Engineer: A proline stands out at this site, in a loop beside a helix rich in small and nonpolar residues. The target is a polyketide cyclase from Alphaproteobacteria: MSDASASAEGQDRMIDVARSTTVSVAPDAVWQAIGDFCGIADWHPAVTACSLSKPGSASVRTLTLAGGATLSEELVHWDDAAMSYTYKIVEGPLPVENYTSTIAVSDGGDGSARIDWSGRFEASGASVDEASGVIAGIYESGLAALVAKVEG

The starting design is a 67-residue minibinder: QRRGGGSDERREELLEEFARELRKAKNRRSVYRVFRRYQERLDDSDPEAPAGLFELIFTEAAKLKSQ

Modelled complex:
Amino acid sequence: MSDASASAEGQDRMIDVARSTTVSVAPDAVWQAIGDFCGIADWHPAVTACSLSKPGSASVRTLTLAGGATLSEELVHWDDAAMSYTYKIVEGPLPVENYTSTIAVSDGGDGSARIDWSGRFEASGASVDEASGVIAGIYESGLAALVAKVEG
Amino acid sequence: QRRGGGSDERREELLEEFARELRKAKNRRSVYRVFRRYQERLDDSDPEAPAGLFELIFTEAAKLKSQ
Repeated sequence: MSDASASAEGQDRMIDVARSTTVSVAPDAVWQAIGDFCGIADWHPAVTACSLSKPGSASVRTLTLAGGATLSEELVHWDDAAMSYTYKIVEGPLPVENYTSTIAVSDGGDGSARIDWSGRFEASGASVDEASGVIAGIYESGLAALVAKVEG
Repeated sequence: QRRGGGSDERREELLEEFARELRKAKNRRSVYRVFRRYQERLDDSDPEAPAGLFELIFTEAAKLKSQ
């Protein structure tokens, strides 16, 4: 129980949340909107400002959220050819820990694009359902705003 | 002319109720519990509804973290 349960409990408590959407523009146009790490302040309605860490250190974006709270996130991987990036949360008000997330753009067919936003995390300071709901809502509202921005 | 009818008025009433409940929260867990309860009640097809919820929860979460 103890050895297996410690490892298995870690895996059992990891939550996966994923949302996707299709937009009626080419993938390159979508990547122009999201392919800047601090550019999230320009498209996500919950983010009012962004600043980046100093050059020569880990790439950390510090987001000012609607209402004034801050969220710091570190870039883990950036791939322009795949039009994707992966980040983790360093510090913030969200009810999660060990949070890693990827946002990616791909060909949607017929001149359209597909955007996928997914995260993997544990609930912290909230139930699984509560933490999942917060993260899902962030992805849903961000994707809806992206559609409006790039198609408008 | 009258202000919006069904869905806009219902959304604003829900957000006002939500704000009242959030102001009662004494810790972040309560903030997220209240959020989840109201998130289930909003029309997912309305892209403006989630923004109101997030502004309110992050406002209240910021107050509780500053201790």

How do they meet?

Analyst: The structures and the binding outcomes here all come from computation, not measurement. That proline is the target's Pro93. The binder's second helix lies against it and against the target's Glu130 and Val134, while its third helix reaches the target's Leu65, Ala66 and Ile138. Each design is built on the best design so far and compared with it.

Engineer: What does Arg28→Lys do in the binder?

Analyst: Computed binding goes down. Arg28 rests against the target's Pro93, and with lysine the complex cannot be placed reliably. The charge is unchanged, so arginine's reach or flat tip may matter here. The starting design stays.

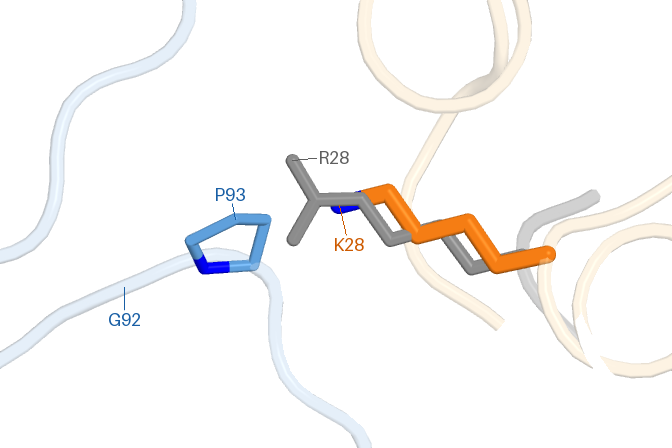
Arg28→Lys near the target's Gly92 and Pro93, with the old side chain gray, the new one orange and target residues blue. In every panel, a dashed line is a polar contact in that particular model; the discussion ignores those that don't recur across predictions.

Engineer: And Arg28→Trp, Tyr32→Trp and Pro47→Tyr together?

Analyst: Computed binding falls steeply, and no trustworthy arrangement emerges. Tyr32 normally hydrogen-bonds to the target's Pro93 backbone and touches Pro95 and Val134, while the binder's Pro47 has no lasting contact. The tryptophans may crowd the proline loop, but the three effects cannot be separated.

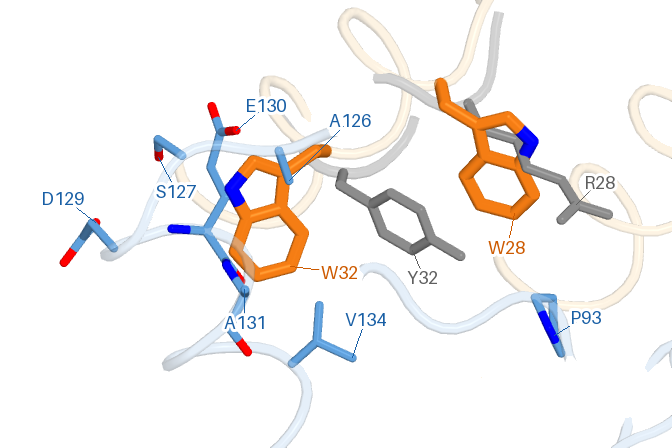
Tyr32→Trp and Arg28→Trp, overlaid on the earlier pose, with the target's Pro93, Glu130 and Val134.

Engineer: What about Tyr32→Phe with Phe54→Leu?

Analyst: Computed binding goes up, and both carry forward. Phe32 gives up the hydrogen bond but lies against the target's Pro95, Ala126 and Val134. Leu54 keeps the target's Ile138 and leaves Gly137. The binder's Ala51, Ile57 and Phe58 gain nonpolar contacts, suggesting that the helices settle more snugly.

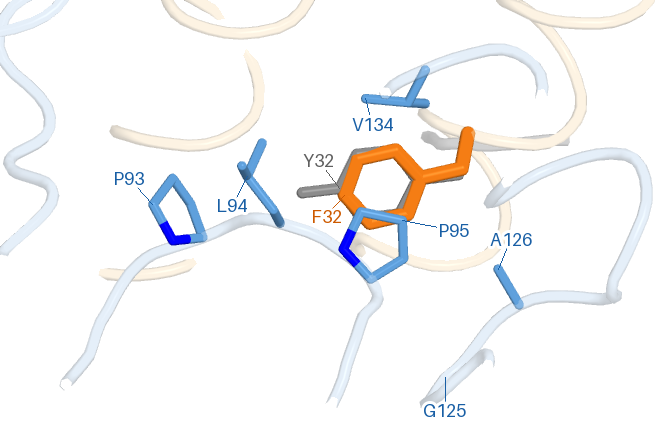
Tyr32→Phe beside the target's Pro93, Pro95, Ala126 and Val134.

Engineer: How does Phe18→Met fare, in the first helix?

Analyst: It raises computed binding and is kept. Neither side chain holds a contact with the target, and Phe32 even loses the target's Val134, so the contacts do not explain the gain.

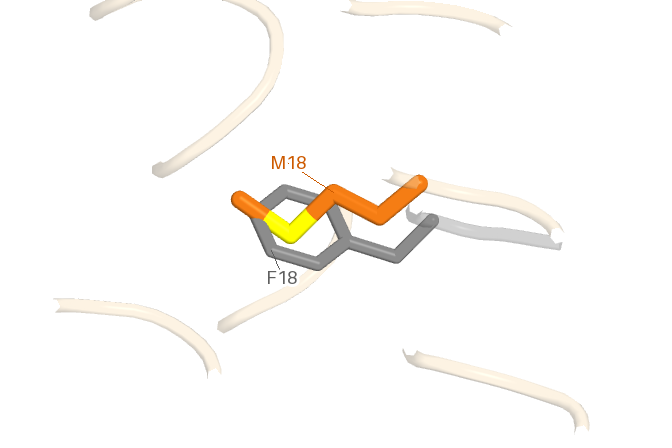
Phe18→Met, with no target residue near enough to draw.

Engineer: Suppose we combine Phe32→Leu, Phe35→Val and Arg36→Asn?

Analyst: Computed binding drops sharply, with no dependable model of the complex. Phe32 covers the target's Pro95 and Ala126, Phe35 covers Gly133 and Val134, and Arg36 forms a salt bridge with Asp129. Shrinking all three probably strips too much from that face.

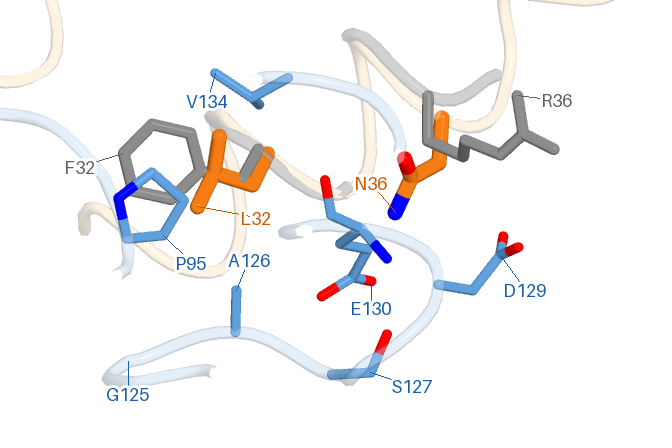
Phe32→Leu and Arg36→Asn, overlaid on the earlier pose, near the target's Pro95, Asp129 and Glu130.

Engineer: And Arg36→Ser alone?

Analyst: Down goes computed binding. Serine still touches the target's Glu130 but loses Asp129 and the salt bridge. A long, positive side chain seems useful beside these acidic residues, at least in this design, and Arg36 stays.

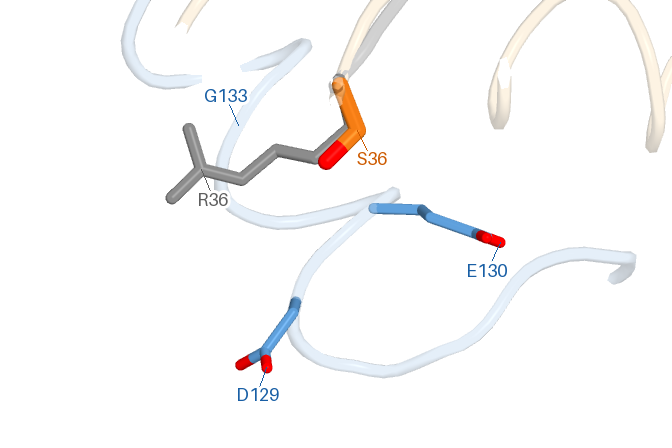
Arg36→Ser facing the target's Asp129, Glu130 and Gly133.

Engineer: What happens with Ala62→Gly?

Analyst: Computed binding rises, making this the best design so far. Contact with the target's Ala69 fades to a graze, while Phe32 picks up the target's Leu94 and Val134. Glycine usually destabilizes a helix, but losing the methyl group may let this binder seat itself better.

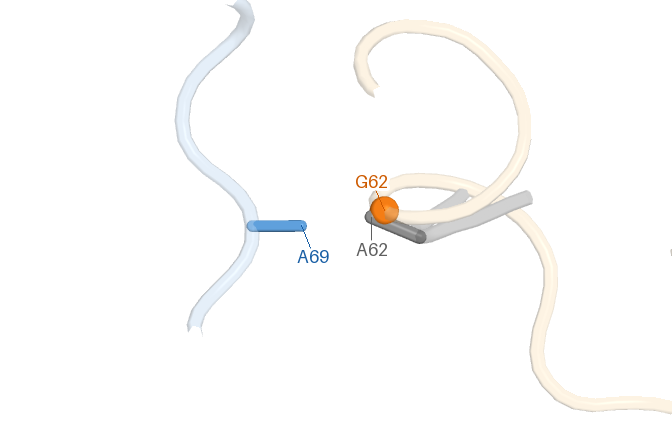
Ala62→Gly opposite the target's Ala69.

Engineer: How about Ala51→Glu?

Analyst: There is a large fall in computed binding. Both residues touch the target's Pro45, and Leu54 adds the target's Gly137, so no lost contact accounts for it. A larger, charged group may be costly against a proline that cannot pair with it. Ala51 remains.

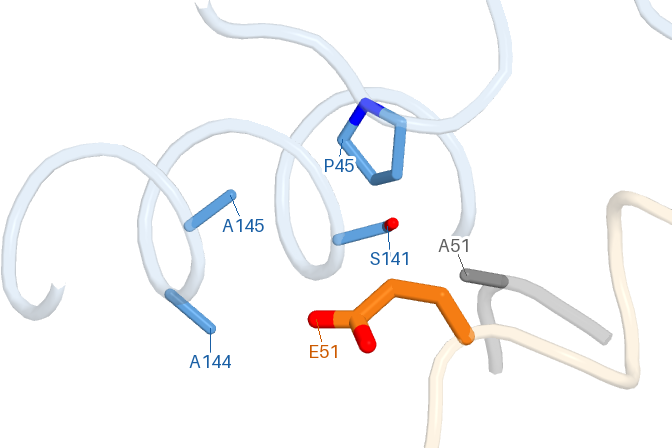
Ala51→Glu near the target's Pro45, Ser141 and Ala144.

Engineer: Take Phe35→Val, Phe58→Met and Ala61→Met together.

Analyst: Computed binding goes down a long way, and the binder's position becomes uncertain. Phe35 lies on the target's helix, Phe58 meets the target's Leu65, Leu94 and Ile138, and Ala61 only brushes Pro93. Removing both rings may weaken both binder helices' grip. Val35 has appeared in another steep loss, though never alone.

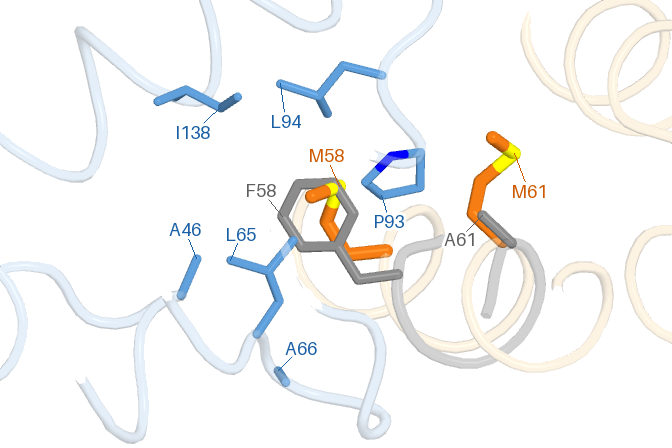
Phe58→Met and Ala61→Met near the target's Leu65, Pro93, Leu94 and Ile138.

Engineer: What of Phe58→Leu, Thr59→Glu and Ala61→Leu?

Analyst: They lift computed binding, and all three are retained. Leu58 trades the target's Leu94 and Ile138 for Ala46 and Ala66, keeping Leu65. Glu59 sits more fully against the target's Gly67, and Leu61 still only skims Pro93. Elsewhere, Arg28 hydrogen-bonds to the target's Pro93 backbone and the binder's Pro50 reaches Glu140 and Ser141, while Arg33 and Arg36 lose their salt bridges. The shifted fit may outweigh those charge pairs.

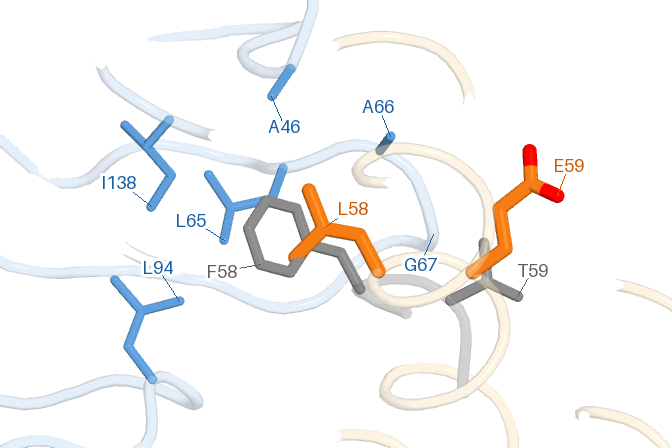
Phe58→Leu and Thr59→Glu with the target's Ala46, Leu65, Ala66 and Gly67.

Engineer: Where do Arg28→Ala, Phe35→Tyr and Arg36→Ala leave us?

Analyst: Computed binding holds about level, so the best design so far stands. Ala28 lets go of the target's Pro93, Ala36 hardly reaches Glu130, and Tyr35 preserves the contacts with Gly133 and Val134. New links, a salt bridge from Arg33 to the target's Glu130 and a backbone hydrogen bond from Ala51 to Ser141, may compensate. Neither replaced arginine looks indispensable in this setting.

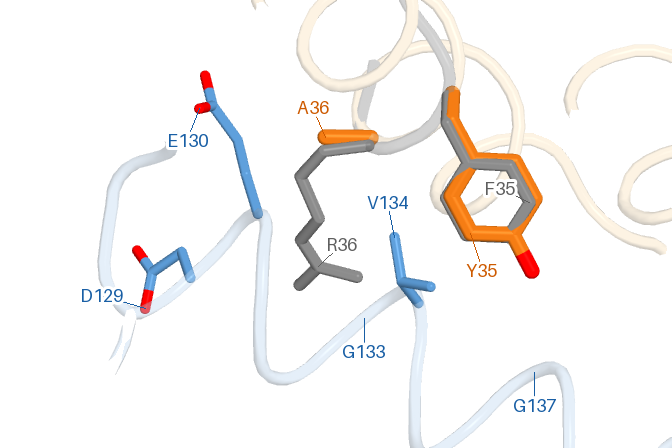
Phe35→Tyr and Arg36→Ala along the target's Asp129, Glu130, Gly133 and Val134.

Engineer: And Leu58→Val by itself?

Analyst: Computed binding plunges. Valine keeps the target's Leu65 and Ala66 but loses Ala46, and Arg36 regaining its salt bridge does not make up the difference. Valine is probably too short to fill this space, and its branching near the backbone suits helices less well.

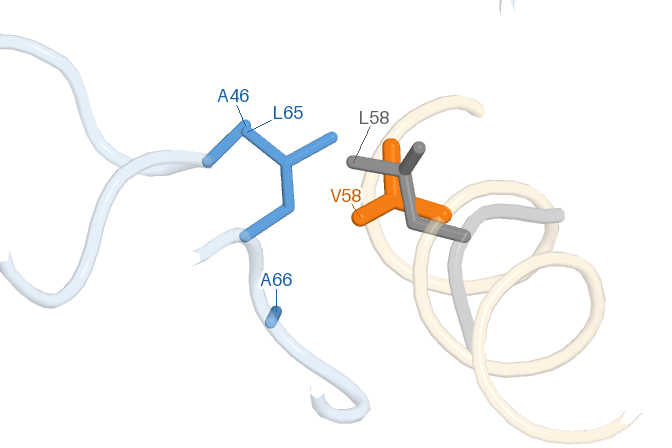
Leu58→Val among the target's Ala46, Leu65 and Ala66.

Engineer: What does Phe32→Asp give?

Analyst: Much lower computed binding, and no credible docked structure. The ring normally lies against the target's Pro95, Ala126 and Val134. Aspartate would leave that nonpolar patch uncovered and bring negative charge near the target's Glu130, both likely penalties.

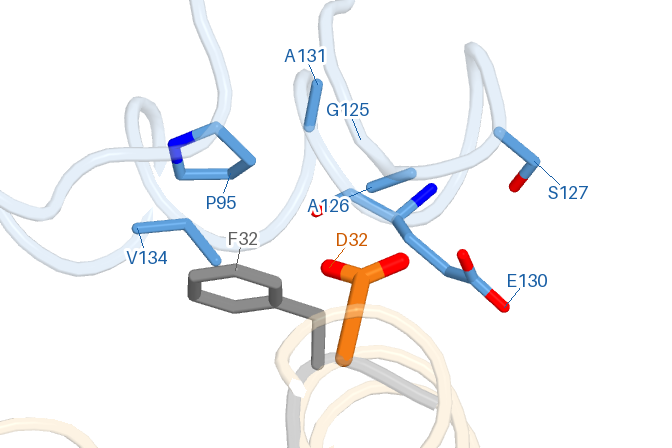
Phe32→Asp, overlaid on the earlier pose, near the target's Pro95, Ala126, Glu130 and Val134.

Engineer: And Phe32→Tyr, the starting residue?

Analyst: Computed binding is essentially unchanged. Tyrosine keeps the target's Pro95 and Ala126, loses Val134 and hydrogen-bonds to the Pro93 backbone, while Arg28 loses its own bond there. That looks like an even exchange, so the earlier gain may owe more to Leu54. Phe32 stays.

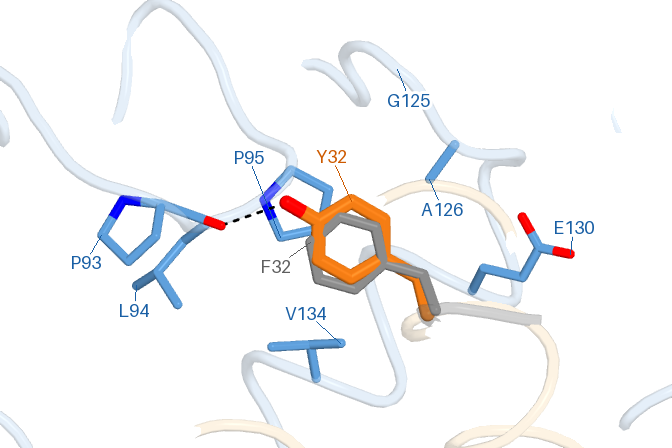
Phe32→Tyr beside the target's Pro93, Pro95, Ala126 and Val134.

Engineer: How do Glu55→Ile, Lys65→Glu and Ser66→Arg turn out?

Analyst: Computed binding climbs, and the set carries forward. Where Glu55 only grazed the target's Ala66, isoleucine nestles against it and Pro45, a sensible nonpolar match. The binder's position 65 stays marginal, but its Arg66 makes a new hydrogen bond to the target's Gly67 backbone. The backbones of Pro50 and Ala51 also bond to the target's Ser141. No single substitution can take the credit.

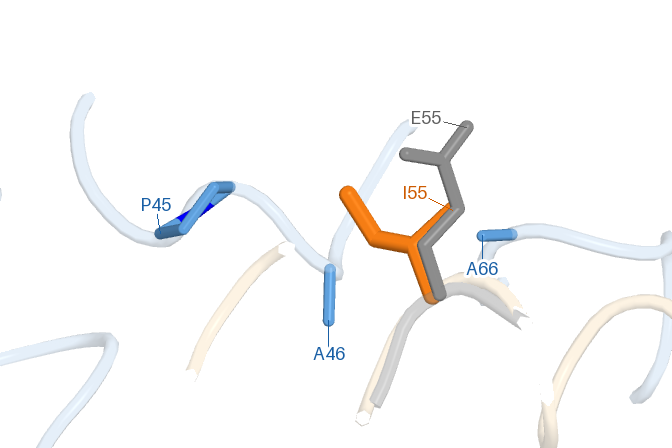
Glu55→Ile by the target's Pro45, Ala46 and Ala66.

Engineer: What about pairing Arg36→Tyr with Leu58→Gln?

Analyst: Computed binding sinks far, and the complex has no reliable geometry. Arg36 had touched the target's Glu130, and Leu58 its Leu65 and Ala66. A polar amide in that greasy spot is a plausible cause, though the tyrosine may contribute.

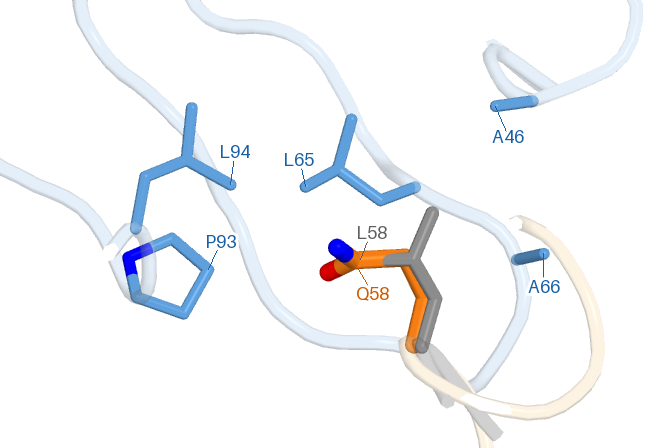
Leu58→Gln, overlaid on the earlier pose, near the target's Ala46, Leu65 and Ala66.

Engineer: And Phe32→Tyr, Phe35→Thr and Gln39→Arg?

Analyst: That lowers computed binding. Tyr32 bonds to the target's Pro93 again, but Thr35 loses Gly133 and Val134. Arg39 trades a hydrogen bond to the target's Gly133 for a salt bridge with Glu140, and approaches the target's like-charged Arg19. The bonds to Ser141 also go. Since Tyr32 alone was neutral earlier, the other two are likelier causes.

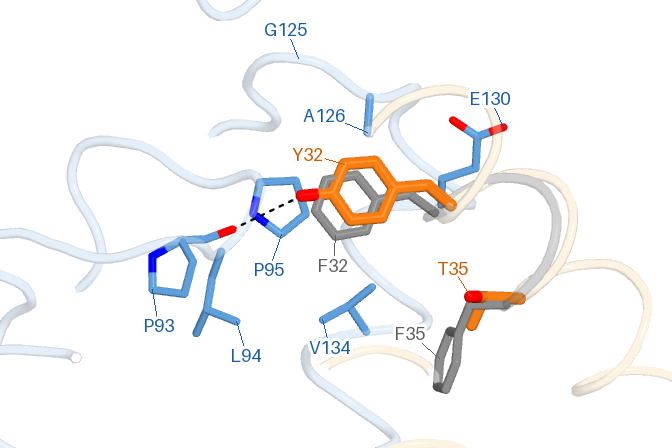
Phe32→Tyr and Phe35→Thr near the target's Pro93, Pro95 and Val134.

Engineer: What does Phe32→Met do?

Analyst: Computed binding goes down heavily. Methionine keeps the target's Pro95, Ala126 and Val134 and adds Glu130, yet the bonds to Ser141 vanish and Leu58 leaves the target's Ala66. A flat, rigid ring may brace the whole interface as a flexible chain cannot.

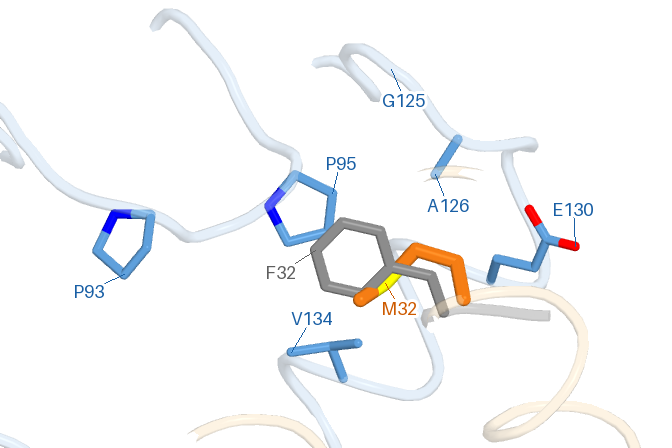
Phe32→Met with the target's Pro95, Ala126, Glu130 and Val134.

Engineer: Which design comes out best overall?

Analyst: The one completed by Glu55→Ile, Lys65→Glu and Ser66→Arg, which also carries Met18, Phe32, Leu54, Leu58, Glu59, Leu61 and Gly62. Its computed binding is far above the start's, and its interface is predicted with confidence: QRRGGGSDERREELLEEMARELRKAKNRRSVFRVFRRYQERLDDSDPEAPAGLLILILEELGKLERQ

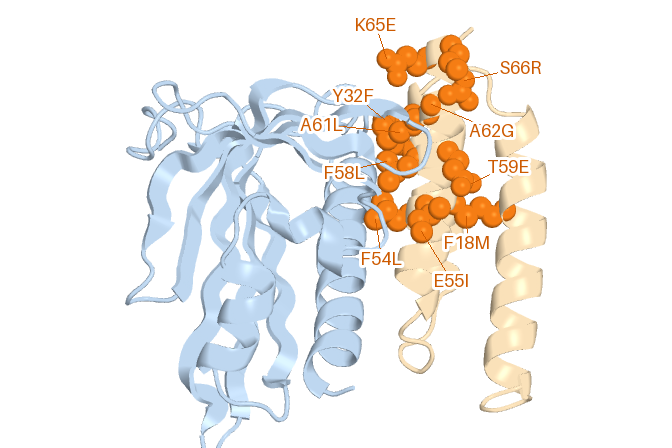
The final complex, with the target pale blue, the binder pale orange and side chains that differ from the start as orange spheres.

Engineer: So what does this target want from a binder?

Analyst: The predictions favor nonpolar cover from two helices. On one, binder position 32 wants phenylalanine or tyrosine over the target's Pro95 and Ala126. A ring at 35 also appears to suit the target's Gly133 and Val134, although that position never changes alone.

On the other helix, they favor leucine at 58 against the target's Leu65 and Ala66, with Leu54 and Ile55 alongside, and small residues at 51 and 62. Hydrogen bonds from Arg28, Gln39 and Arg66 to the target's backbone, and from the binder's backbone to Ser141, round out the interface, while salt bridges appear secondary.

They disfavor aspartate or methionine at 32, valine at 58 and glutamate at 51 most strongly. Lysine at 28 and serine at 36 also lower computed binding, and small side chains at 35 are best treated with caution.